Engineer: The target is a DUF1805 domain-containing protein from a Micrarchaeota archaeon, possibly just one domain of it. The binder is an antibody Fv, with its heavy chain (HC) and light chain (LC) each numbered sequentially.

Target: MREQERRFIEEVLGRVLMINIGNLPMFIYKSTKRPGYIVSYYLDISASDKVGDVAAVCGAVRSKEEFLRAKLIAVTSWAEKIGLKSGMQVKRAIKILEEYK

Starting design: VH: DVQLQESGPSLVKPSQTLSLTCSVTGDSINIKEWSWIRKFPGNRLEYMGYVLLNGKAYYNPSLKSRISITRDTSKNQYYLDLNSVTTEDTATYYCANVQLTYWGQGTLVTVSA VL: DIVLTQSPATLSVTPGNSVSLSCRASQSIDNDLHWYQQKSHESPRLLIKFASTRNSGIPSRFSGSGSGTDFTLSINSVETEDFGMYFCQQDPPTIDTFGGGTKLEIK

This is the structural model for those sequences.
């Protein structure tokens, strides 16, 4: 239990992409199971919704750890169906994405 | 660097509304989420709530009927309103980001007749 | 909701000795537990995030361990500037919660 929980956080941090796109970094997490993703700030959630994506967006952050502790601003209708919702912690949303079969 | 500073009255009478302002300076902050926390005289901390950048707020259930957290992005400020205060609302009030890594200095608000 | 119980409420220690502070969650919270220090007349400072990860700039004498329901903050060779309050904190789905705190004081 403790080893599995510690490994989950370490694996998630290792898979968070950080792109120094401009003055504010962009952070991206993509599920390893079914398609799904979370992006910091820059994502047009309505565009993701229209193409049928399980997706969510959080506010601006400046580190991978801040990303995990951020809150979702918005989610697609497809993401809602699997339990993602606004106000949810990003780390919890990632766990839902990775447990979704 | 990001700096947060609380401002508002230090004394409020029972049944009035406690209103505080958090002024944020430094990094670009009107794209982030912000919270209010208070510390009671027994050193007990209570998370009061937070506001998302789209304006939606989430509140501690113990405060839900009395609390409002709002913001003004043009002033780089966000606000706490706590209605119908009693002496039990005497506390030091802090503003902070939702990750609780940046905190204001705190402001003591005393509620007394 | 989840309750965080810290023990002991007060811990007296001679500088140079080591201490451990306990935080127990009423339900499993994985490793979603963070530790804060608050000295007199200061704002809280983040020490440990996600149960065991030291925050930037935190001295190596601070360490965190545990998962699920039982968590420990350890301070190796306590220094005089370490006296103050220590709080554990959990990021719940909607509203964060704090433990009741442990006061670390000079023996």
């Amino acid at each position: 239990m403790r080893e599995q929980e510690r490994r989950f956080i370490e694996e998630v941090l290792g898979r968070v992409l950080m792109i120094n796109i401009g003055n504010l970094p962009m952070f991206i997490y993509k599920s390893t199971k079914r398609p799904g993703y979370i992006v910091s700030y820059y994502l047009d959630i309505s565009a993701s919704d229209k193409v049928g994506d399980v997706a969510a967006v959080c506010g601006a952050v400046r580190s991978k750890e801040e990303f995990l502790r951020a809150k979702l601003i918005a989610v697609t209708s497809w993401a809602e169906k699997i339990g993602l919702k606004s106000g949810m912690q990003v780390k919890r949303a990632i766990k839902i994405l990775e447990e979704y079969k | 660097d990001v700096q947060l500073q609380e401002s508002g009255p230090s004394l409020v009478k029972p049944s009035q509304t406690l209103s505080l302002t958090c002024s944020v300076t430094g990094d670009s902050i009107n794209i982030k989420e912000w919270s209010w926390i208070r510390k009671f005289p027994g050193n007990r901390l209570e998370y009061m709530g937070y506001v998302l950048l789209n304006g939606k707020a989430y509140y501690n259930p113990s405060l839900k009927s009395r609390i409002s957290i709002t913001r003004d992005t043009s002033k780089n400020q966000y606000y706490l309103d706590l209605n119908s205060v009693t002496t039990e609302d005497t506390a030091t009030y802090y503003c902070a980001n939702v990750q609780l890594t940046y905190w204001g200095q705190g402001t003591l608000v005393t509620v007394s007749a | 909701d989840i309750v965080l119980t810290q023990s002991p409420a007060t811990l007296s220690v001679t500088p140079g000795n080591s201490v451990s502070l306990s935080c127990r969650a009423s339900q499993s919270i994985d490793n979603d537990l963070h530790w804060y220090q608050q000295k007199s007349h200061e704002s809280p400072r983040l020490l440990i995030k996600f149960a065991s990860t030291r925050n930037s700039g935190i001295p190596s004498r601070f360490s965190g361990s545990g998962s699920g329901t039982d968590f420990t903050l350890s301070i190796n060779s306590v220094e005089t500037e370490d006296f103050g309050m220590y709080f554990c904190q959990q990021d719940p789905p909607t509203i964060d919660t704090f433990g009741g705190g442990t006061k670390l004081e000079i023996k």

Where is the site?

Analyst: It spans target helices bearing Glu5, Ile9, Glu65, Glu66, Arg69 and Lys91, a strand bearing Ile73, and loops bearing Tyr41, Ala60, Lys71, Ser86 and Gly87. Every structure and outcome here is computed, with no binding measurements behind it. Each round is compared with the working design, the best so far, and only predicted improvements are carried forward.

Engineer: Does HC Asn54→Trp bind better or worse than the starting design?

Analyst: Far worse, by prediction. Asn54, in CDR-H2, rests against target Ile73. The variant has no reliable pose, so I can only infer that tryptophan is too bulky there.

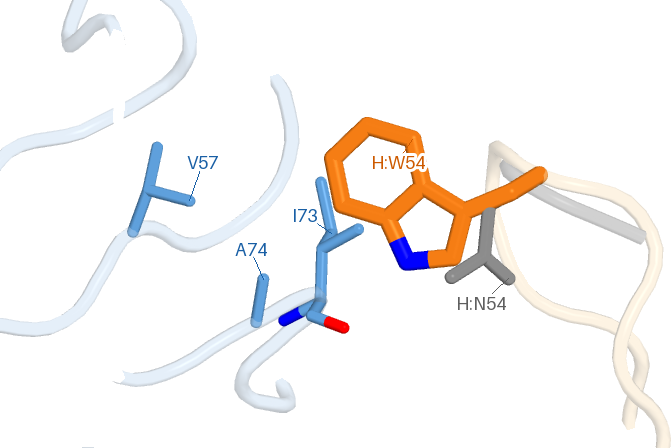
HC Asn54→Trp overlaid on the earlier pose near target Val57, Ile73 and Ala74, with the old side chain gray, the new one orange and target residues blue. Only one of the repeated predictions is pictured each time, with dashes for its possible hydrogen bonds; the text follows the consensus of the predictions, so the two can differ.

Engineer: What does LC Phe50→Trp + Pro93→Arg do to the strength of the complex?

Analyst: It weakens the modelled complex. Phe50 lies against target Leu68, Arg69 and Lys91, and Pro93 against target Arg92. The new pose is uncertain. A larger ring may crowd the site, or the added arginine may repel Arg92.

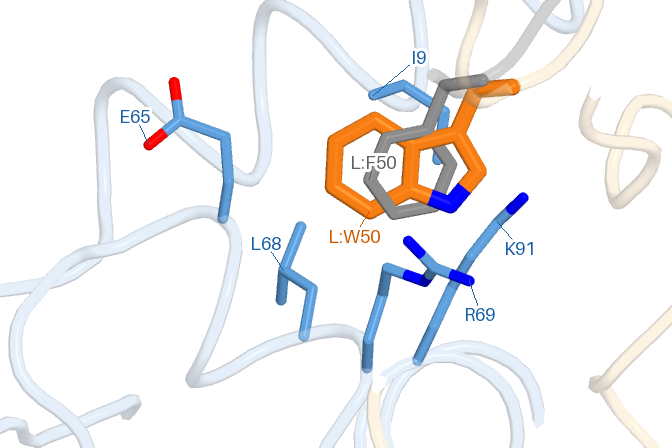
LC Phe50→Trp with target Ile9, Glu65, Leu68, Arg69 and Lys91.

Engineer: Should HC Ile31→Val be considered a downgrade?

Analyst: No, it's predicted to be a lateral move. Ile31, in CDR-H1, touches target Tyr41 and Ala60 and forms a backbone hydrogen bond with Ala60. Valine keeps no steady contact, and LC Asp96 loses its salt bridge to target Lys71. HC Leu52 settles against target Ile73, perhaps compensating.

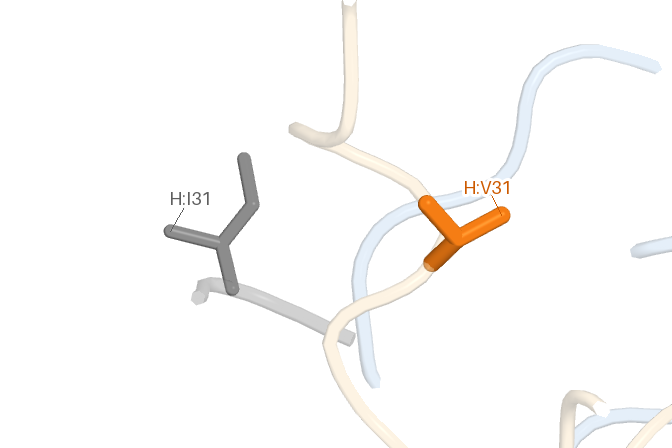
HC Ile31→Val, with the old binder overlaid on the new pose and no target residue close enough to draw.

Engineer: Describe how HC Leu52→Phe + Gln99→Val binds.

Analyst: Much more weakly, the prediction says, with no dependable pose. Leu52 only grazes the target around Lys71 and Ile73. Gln99, in CDR-H3, lies against target Glu66 and Arg69 and hydrogen-bonds with both. Valine can't replace its side-chain bond to the Glu66 backbone, though the phenylalanine could also be responsible.

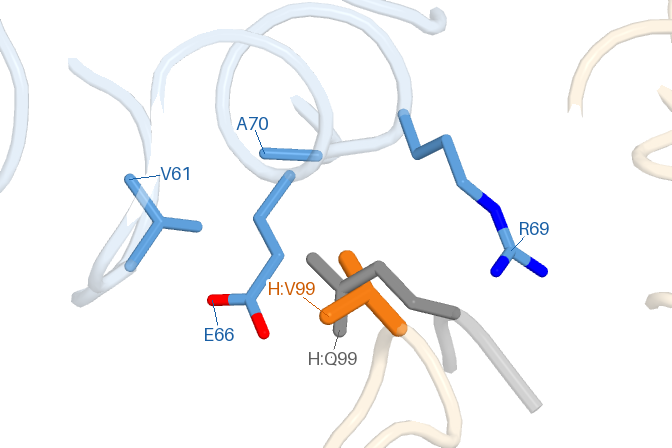
HC Gln99→Val with target Val61, Glu66, Arg69 and Ala70.

Engineer: Is LC Asp30→Asn better or worse?

Analyst: Neither; predicted binding is about the same. Asp30, in CDR-L1, forms a salt bridge with target Lys95 but sits against the like-charged target Glu5. Asparagine disengages from both, so attraction and repulsion may cancel. The bridge from LC Asp96 to target Lys71 also disappears.

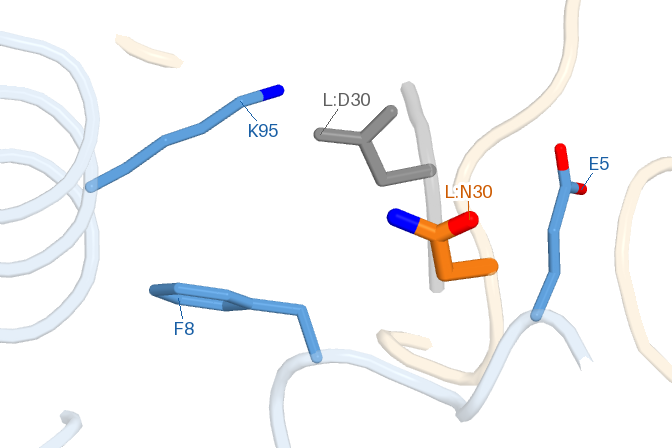
LC Asp30→Asn with target Glu5, Phe8 and Lys95.

Engineer: What does HC Thr101→Pro do to the complex?

Analyst: It greatly weakens it in the model. Thr101 just brushes target Glu66, and the variant can't be placed confidently. Proline removes a backbone NH and restricts the chain, which may distort CDR-H3.

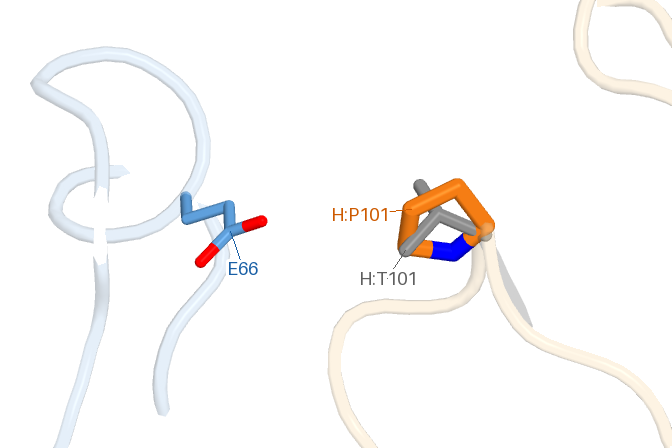
HC Thr101→Pro with target Glu66.

Engineer: Is LC Asp30→Thr + Asp96→Gln a downgrade?

Analyst: Yes, a predicted downgrade. Thr30 still touches target Glu5 but lacks the bridge to Lys95, and Gln96 gives up the bridge to target Lys71. HC Leu52 gains contact with target Ile73, and HC Thr101 bonds to target Glu66. Both bridges vanish harmlessly with Asp30→Asn, so these contacts don't explain the drop.

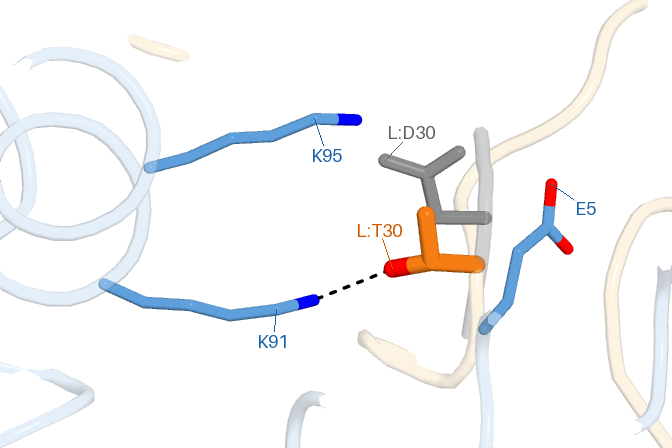
LC Asp30→Thr with target Glu5, Lys91 and Lys95.

Engineer: How does HC Thr101→Asn + LC Asp32→Pro bind?

Analyst: More weakly, as modelled. Asn101 turns a glancing contact with target Glu66 into a hydrogen bond, and LC Asp30 no longer sits close to target Glu5. But Pro32 hardly reaches target Lys91, where aspartate made contact. Proline may disturb CDR-L1, although neither mutation is isolated.

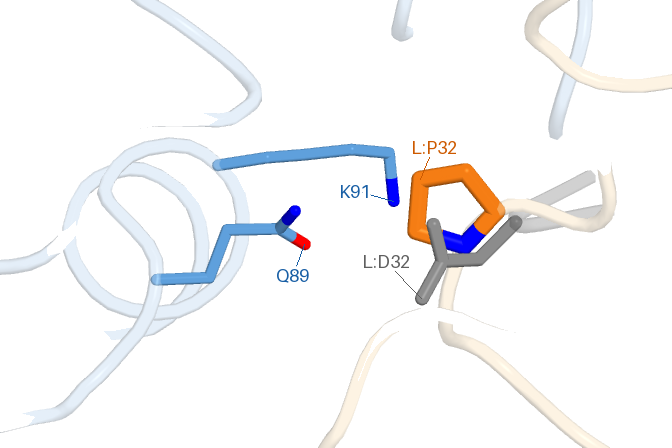
LC Asp32→Pro with target Gln89 and Lys91.

Engineer: Does HC Leu52→Arg bind better or worse?

Analyst: Predicted binding drops sharply, and no convincing pose emerges. Leu52 skims target Lys71, Leu72, Ile73 and Gly87. A long, positive side chain probably fits badly between a lysine and nonpolar neighbors.

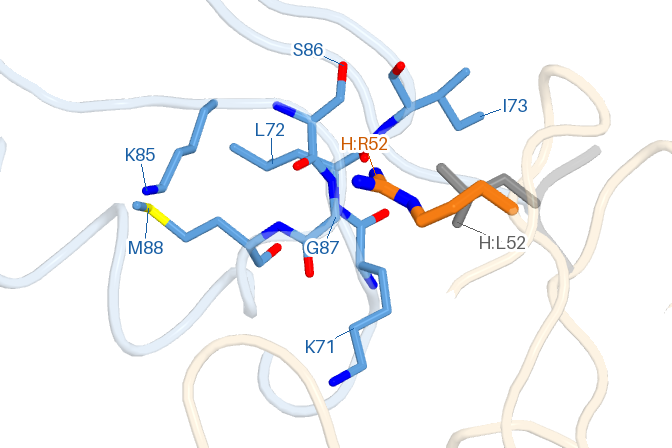
HC Leu52→Arg overlaid on the earlier pose near target Lys71, Leu72, Ile73 and Gly87.

Engineer: What does HC Tyr58→Lys + LC Thr94→Ala do?

Analyst: It weakens the computed complex. Tyr58 covers target Gly87 and hydrogen-bonds to the Ser86 backbone, while Thr94 grazes target Lys71. Neither replacement holds a contact, and HC Tyr50 loses its bond to the Gly87 backbone. A flat ring plausibly suits this glycine loop better than lysine.

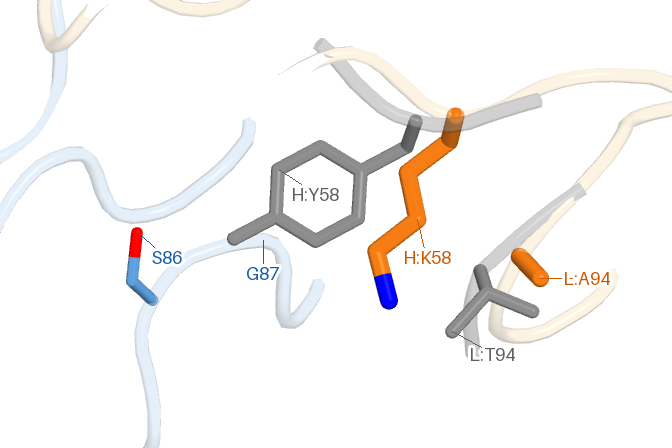
HC Tyr58→Lys + LC Thr94→Ala with target Ser86 and Gly87.

Engineer: Should I count HC Val98→Leu as a downgrade?

Analyst: No, it's a predicted upgrade and becomes the working design. Val98, in CDR-H3, has no stable contact, whereas leucine reaches target Lys71. HC Leu52 also closes onto target Ile73. The extra length probably fills a gap beside the lysine's hydrocarbon stem.

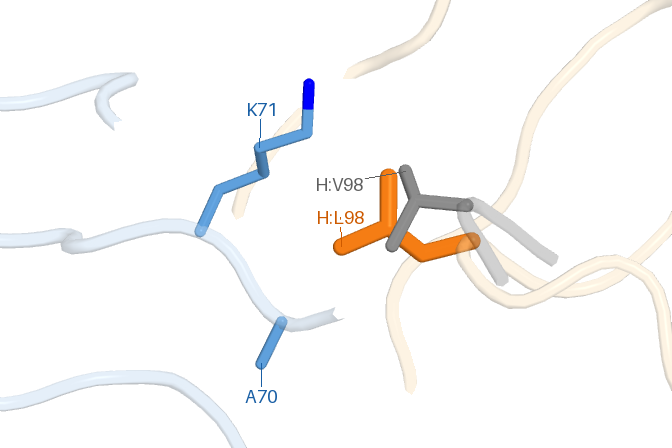
HC Val98→Leu with target Ala70 and Lys71.

Engineer: Describe how HC Glu33→Asp + Leu53→Ala binds.

Analyst: Much more tightly, by prediction, so both join Leu98 in the working design. Asp33 lightly touches target Gly59 and Ile73, as glutamate did, and now Lys71 too. Ala53 keeps leucine's contact with target Ile73 but releases Tyr41.

HC Ile31 and Lys32 engage target Ala60, as in the starting design, and HC Leu98 moves from target Lys71 to Ala70. HC Tyr58 loses its bond to target Ser86. Shorter side chains may let the loops seat better, but neither mutation can take the credit alone.

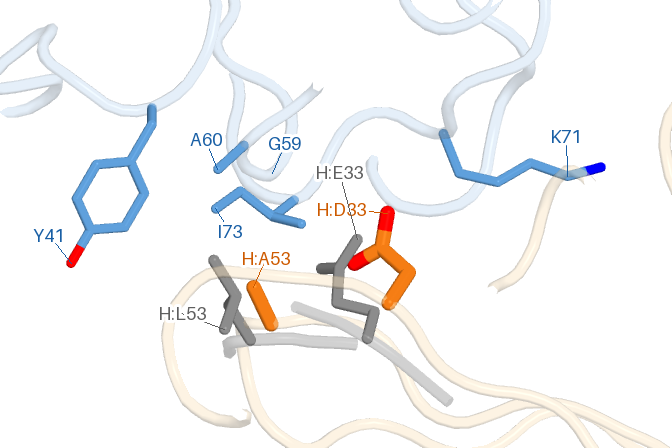
HC Glu33→Asp + Leu53→Ala with target Tyr41, Gly59, Ala60, Lys71 and Ile73.

Engineer: Is LC Asp32→Asn + Phe50→Leu better or worse than that?

Analyst: Far worse in the prediction, with the pose unresolved. Asp32 meets target Lys91, and Phe50 now spans target Ile9, Glu65, Leu68 and Arg69. Losing either the complementary charge or the broad aromatic face could account for it.

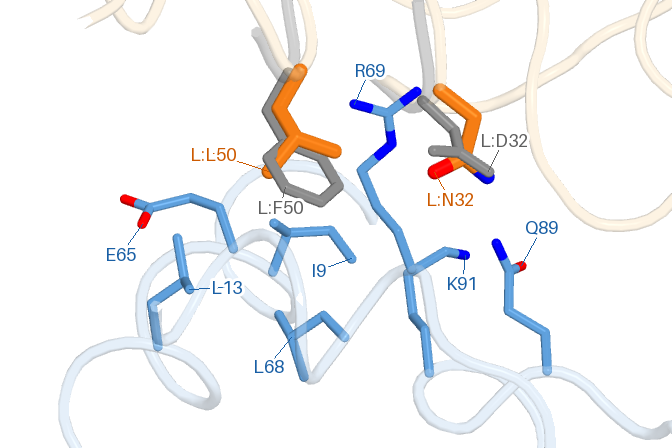
LC Asp32→Asn + Phe50→Leu overlaid on the earlier pose near target Ile9, Glu65, Leu68, Arg69 and Lys91.

Engineer: What does HC Thr101→Tyr + LC Thr94→Asp do to the strength of the complex?

Analyst: It's expected to weaken it greatly. Thr101 now hydrogen-bonds to target Glu66, but tyrosine bonds to Arg69 instead. Position 94 goes from brushing target Lys71 to a salt bridge with Lys85. The binder shifts, gaining some contacts while HC Asn54 loses its bonds to target Ile73 and Ser86. The new interactions seem to cost the original fit.

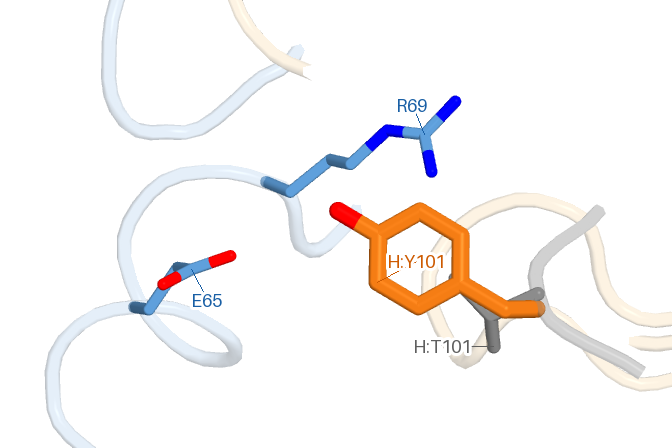
HC Thr101→Tyr with target Glu65 and Arg69, the old binder overlaid on the new pose.

Engineer: Is HC Asn54→Asp a downgrade?

Analyst: The model says yes. Asn54 hydrogen-bonds to target Ser86 and the Ile73 backbone. Aspartate still touches Ile73 but loses both bonds, probably because it lacks the amide's hydrogen-bond donor. HC Thr101 also loses its packing against target Glu66, and a regained bridge from LC Asp30 to target Lys95 doesn't compensate.

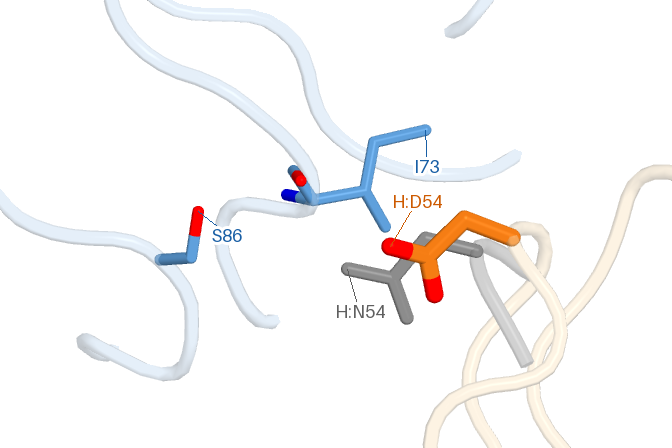
HC Asn54→Asp with target Ile73 and Ser86.

Engineer: How does HC Ala53→Thr + Leu98→Asp bind?

Analyst: Far more weakly, as computed. Thr53 only skims target Gly59 and Ile73, where alanine sat against Ile73. Asp98 trades leucine's contact with target Ala70 for a salt bridge to Lys71. Hydrogen bonds form elsewhere, but HC Asn54 loses its bond to target Ser86, and HC Thr101 its bond to target Glu66. Polar groups may be costly at these nonpolar contacts.

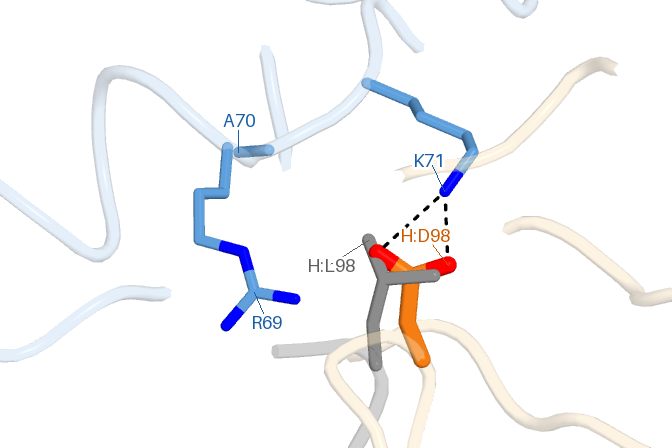
HC Leu98→Asp with target Arg69, Ala70 and Lys71.

Engineer: Does HC Leu98→Lys + Tyr102→Phe bind better or worse?

Analyst: Much worse, by prediction, and without a trustworthy pose. Leu98 rests on target Ala70, while Tyr102 scarcely meets target Glu66. A positive charge beside target Arg69 and Lys71 is the likelier problem, though the lost hydroxyl may matter too.

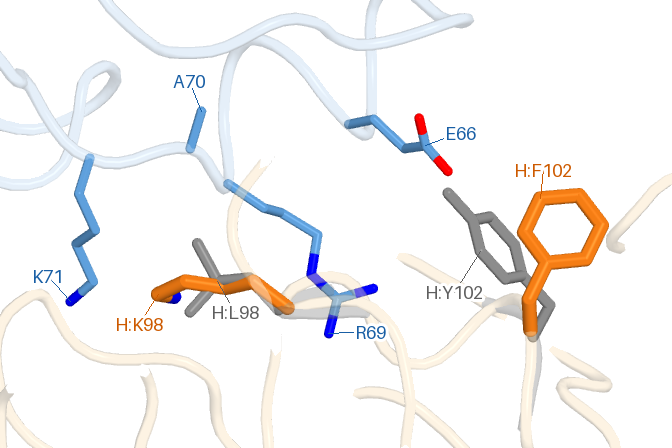
HC Leu98→Lys + Tyr102→Phe overlaid on the earlier pose near target Glu66, Arg69, Ala70 and Lys71.

Engineer: What does LC Asp91→Gln do to the complex?

Analyst: It weakens the predicted complex severely. Asp91, in CDR-L3, forms a salt bridge with target Arg69. Glutamine instead bonds to that residue's backbone, touches target Lys71 and makes a backbone bond to target Gln89. LC His34 loses its bond to Arg69, and contacts with target Glu5 and Glu66 loosen. The negative charge appears to anchor the arginine.

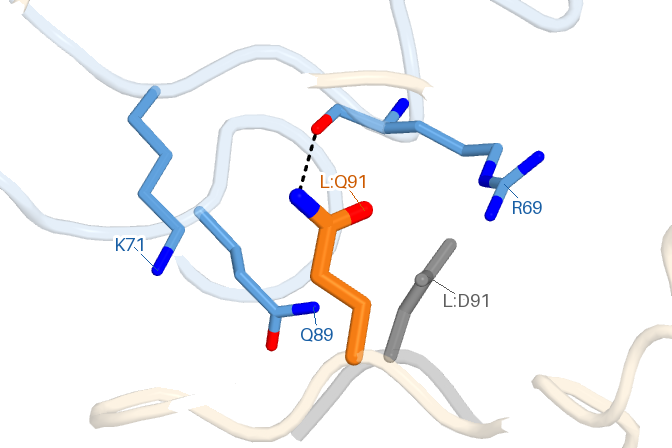
LC Asp91→Gln with target Arg69, Lys71 and Gln89.

Engineer: Which design is best overall?

Analyst: The one carrying HC Glu33→Asp + Leu53→Ala + Val98→Leu. It's predicted to bind far better than the starting design, with a confidently modelled interface.

Final design: VH: DVQLQESGPSLVKPSQTLSLTCSVTGDSINIKDWSWIRKFPGNRLEYMGYVLANGKAYYNPSLKSRISITRDTSKNQYYLDLNSVTTEDTATYYCANLQLTYWGQGTLVTVSA VL: DIVLTQSPATLSVTPGNSVSLSCRASQSIDNDLHWYQQKSHESPRLLIKFASTRNSGIPSRFSGSGSGTDFTLSINSVETEDFGMYFCQQDPPTIDTFGGGTKLEIK

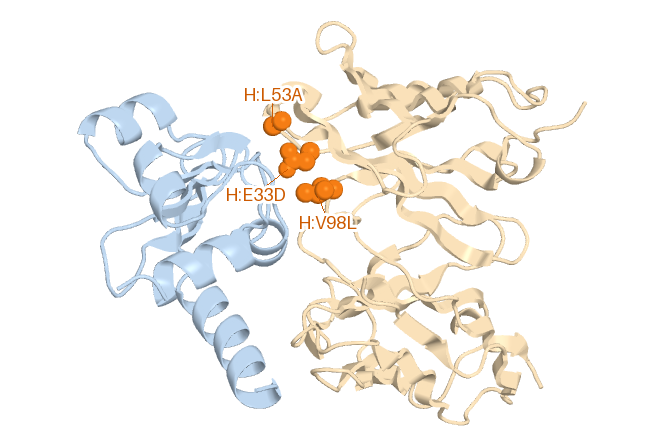
The whole final complex, with the target pale blue, the binder pale orange and side chains that differ from the start as orange spheres.

Engineer: What does this target want from a binder?

Analyst: The predictions favor enclosing target Arg69 with an acid at LC Asp91, hydrogen-bond partners at LC His34, Tyr36 and Gln89 and HC Gln99, and an aromatic face at LC Phe50. Along target Ala70, Lys71 and Ile73, they favor moderate hydrophobes at HC Leu98 and Leu52, an amide at HC Asn54, and the short HC Asp33 and Ala53 together. They also favor keeping a small polar residue, HC Thr101, by target Glu66 and a ring, HC Tyr58, over target Gly87.

HC Ile31 tolerates valine and LC Asp30 asparagine. The predictions argue against neutralizing LC Asp91, bulk or negative charge at HC position 54, arginine at HC 52 and proline at HC 101. Paired mutations suggest avoiding either charge at HC 98, and show that a new salt bridge can come with a poorer predicted fit overall.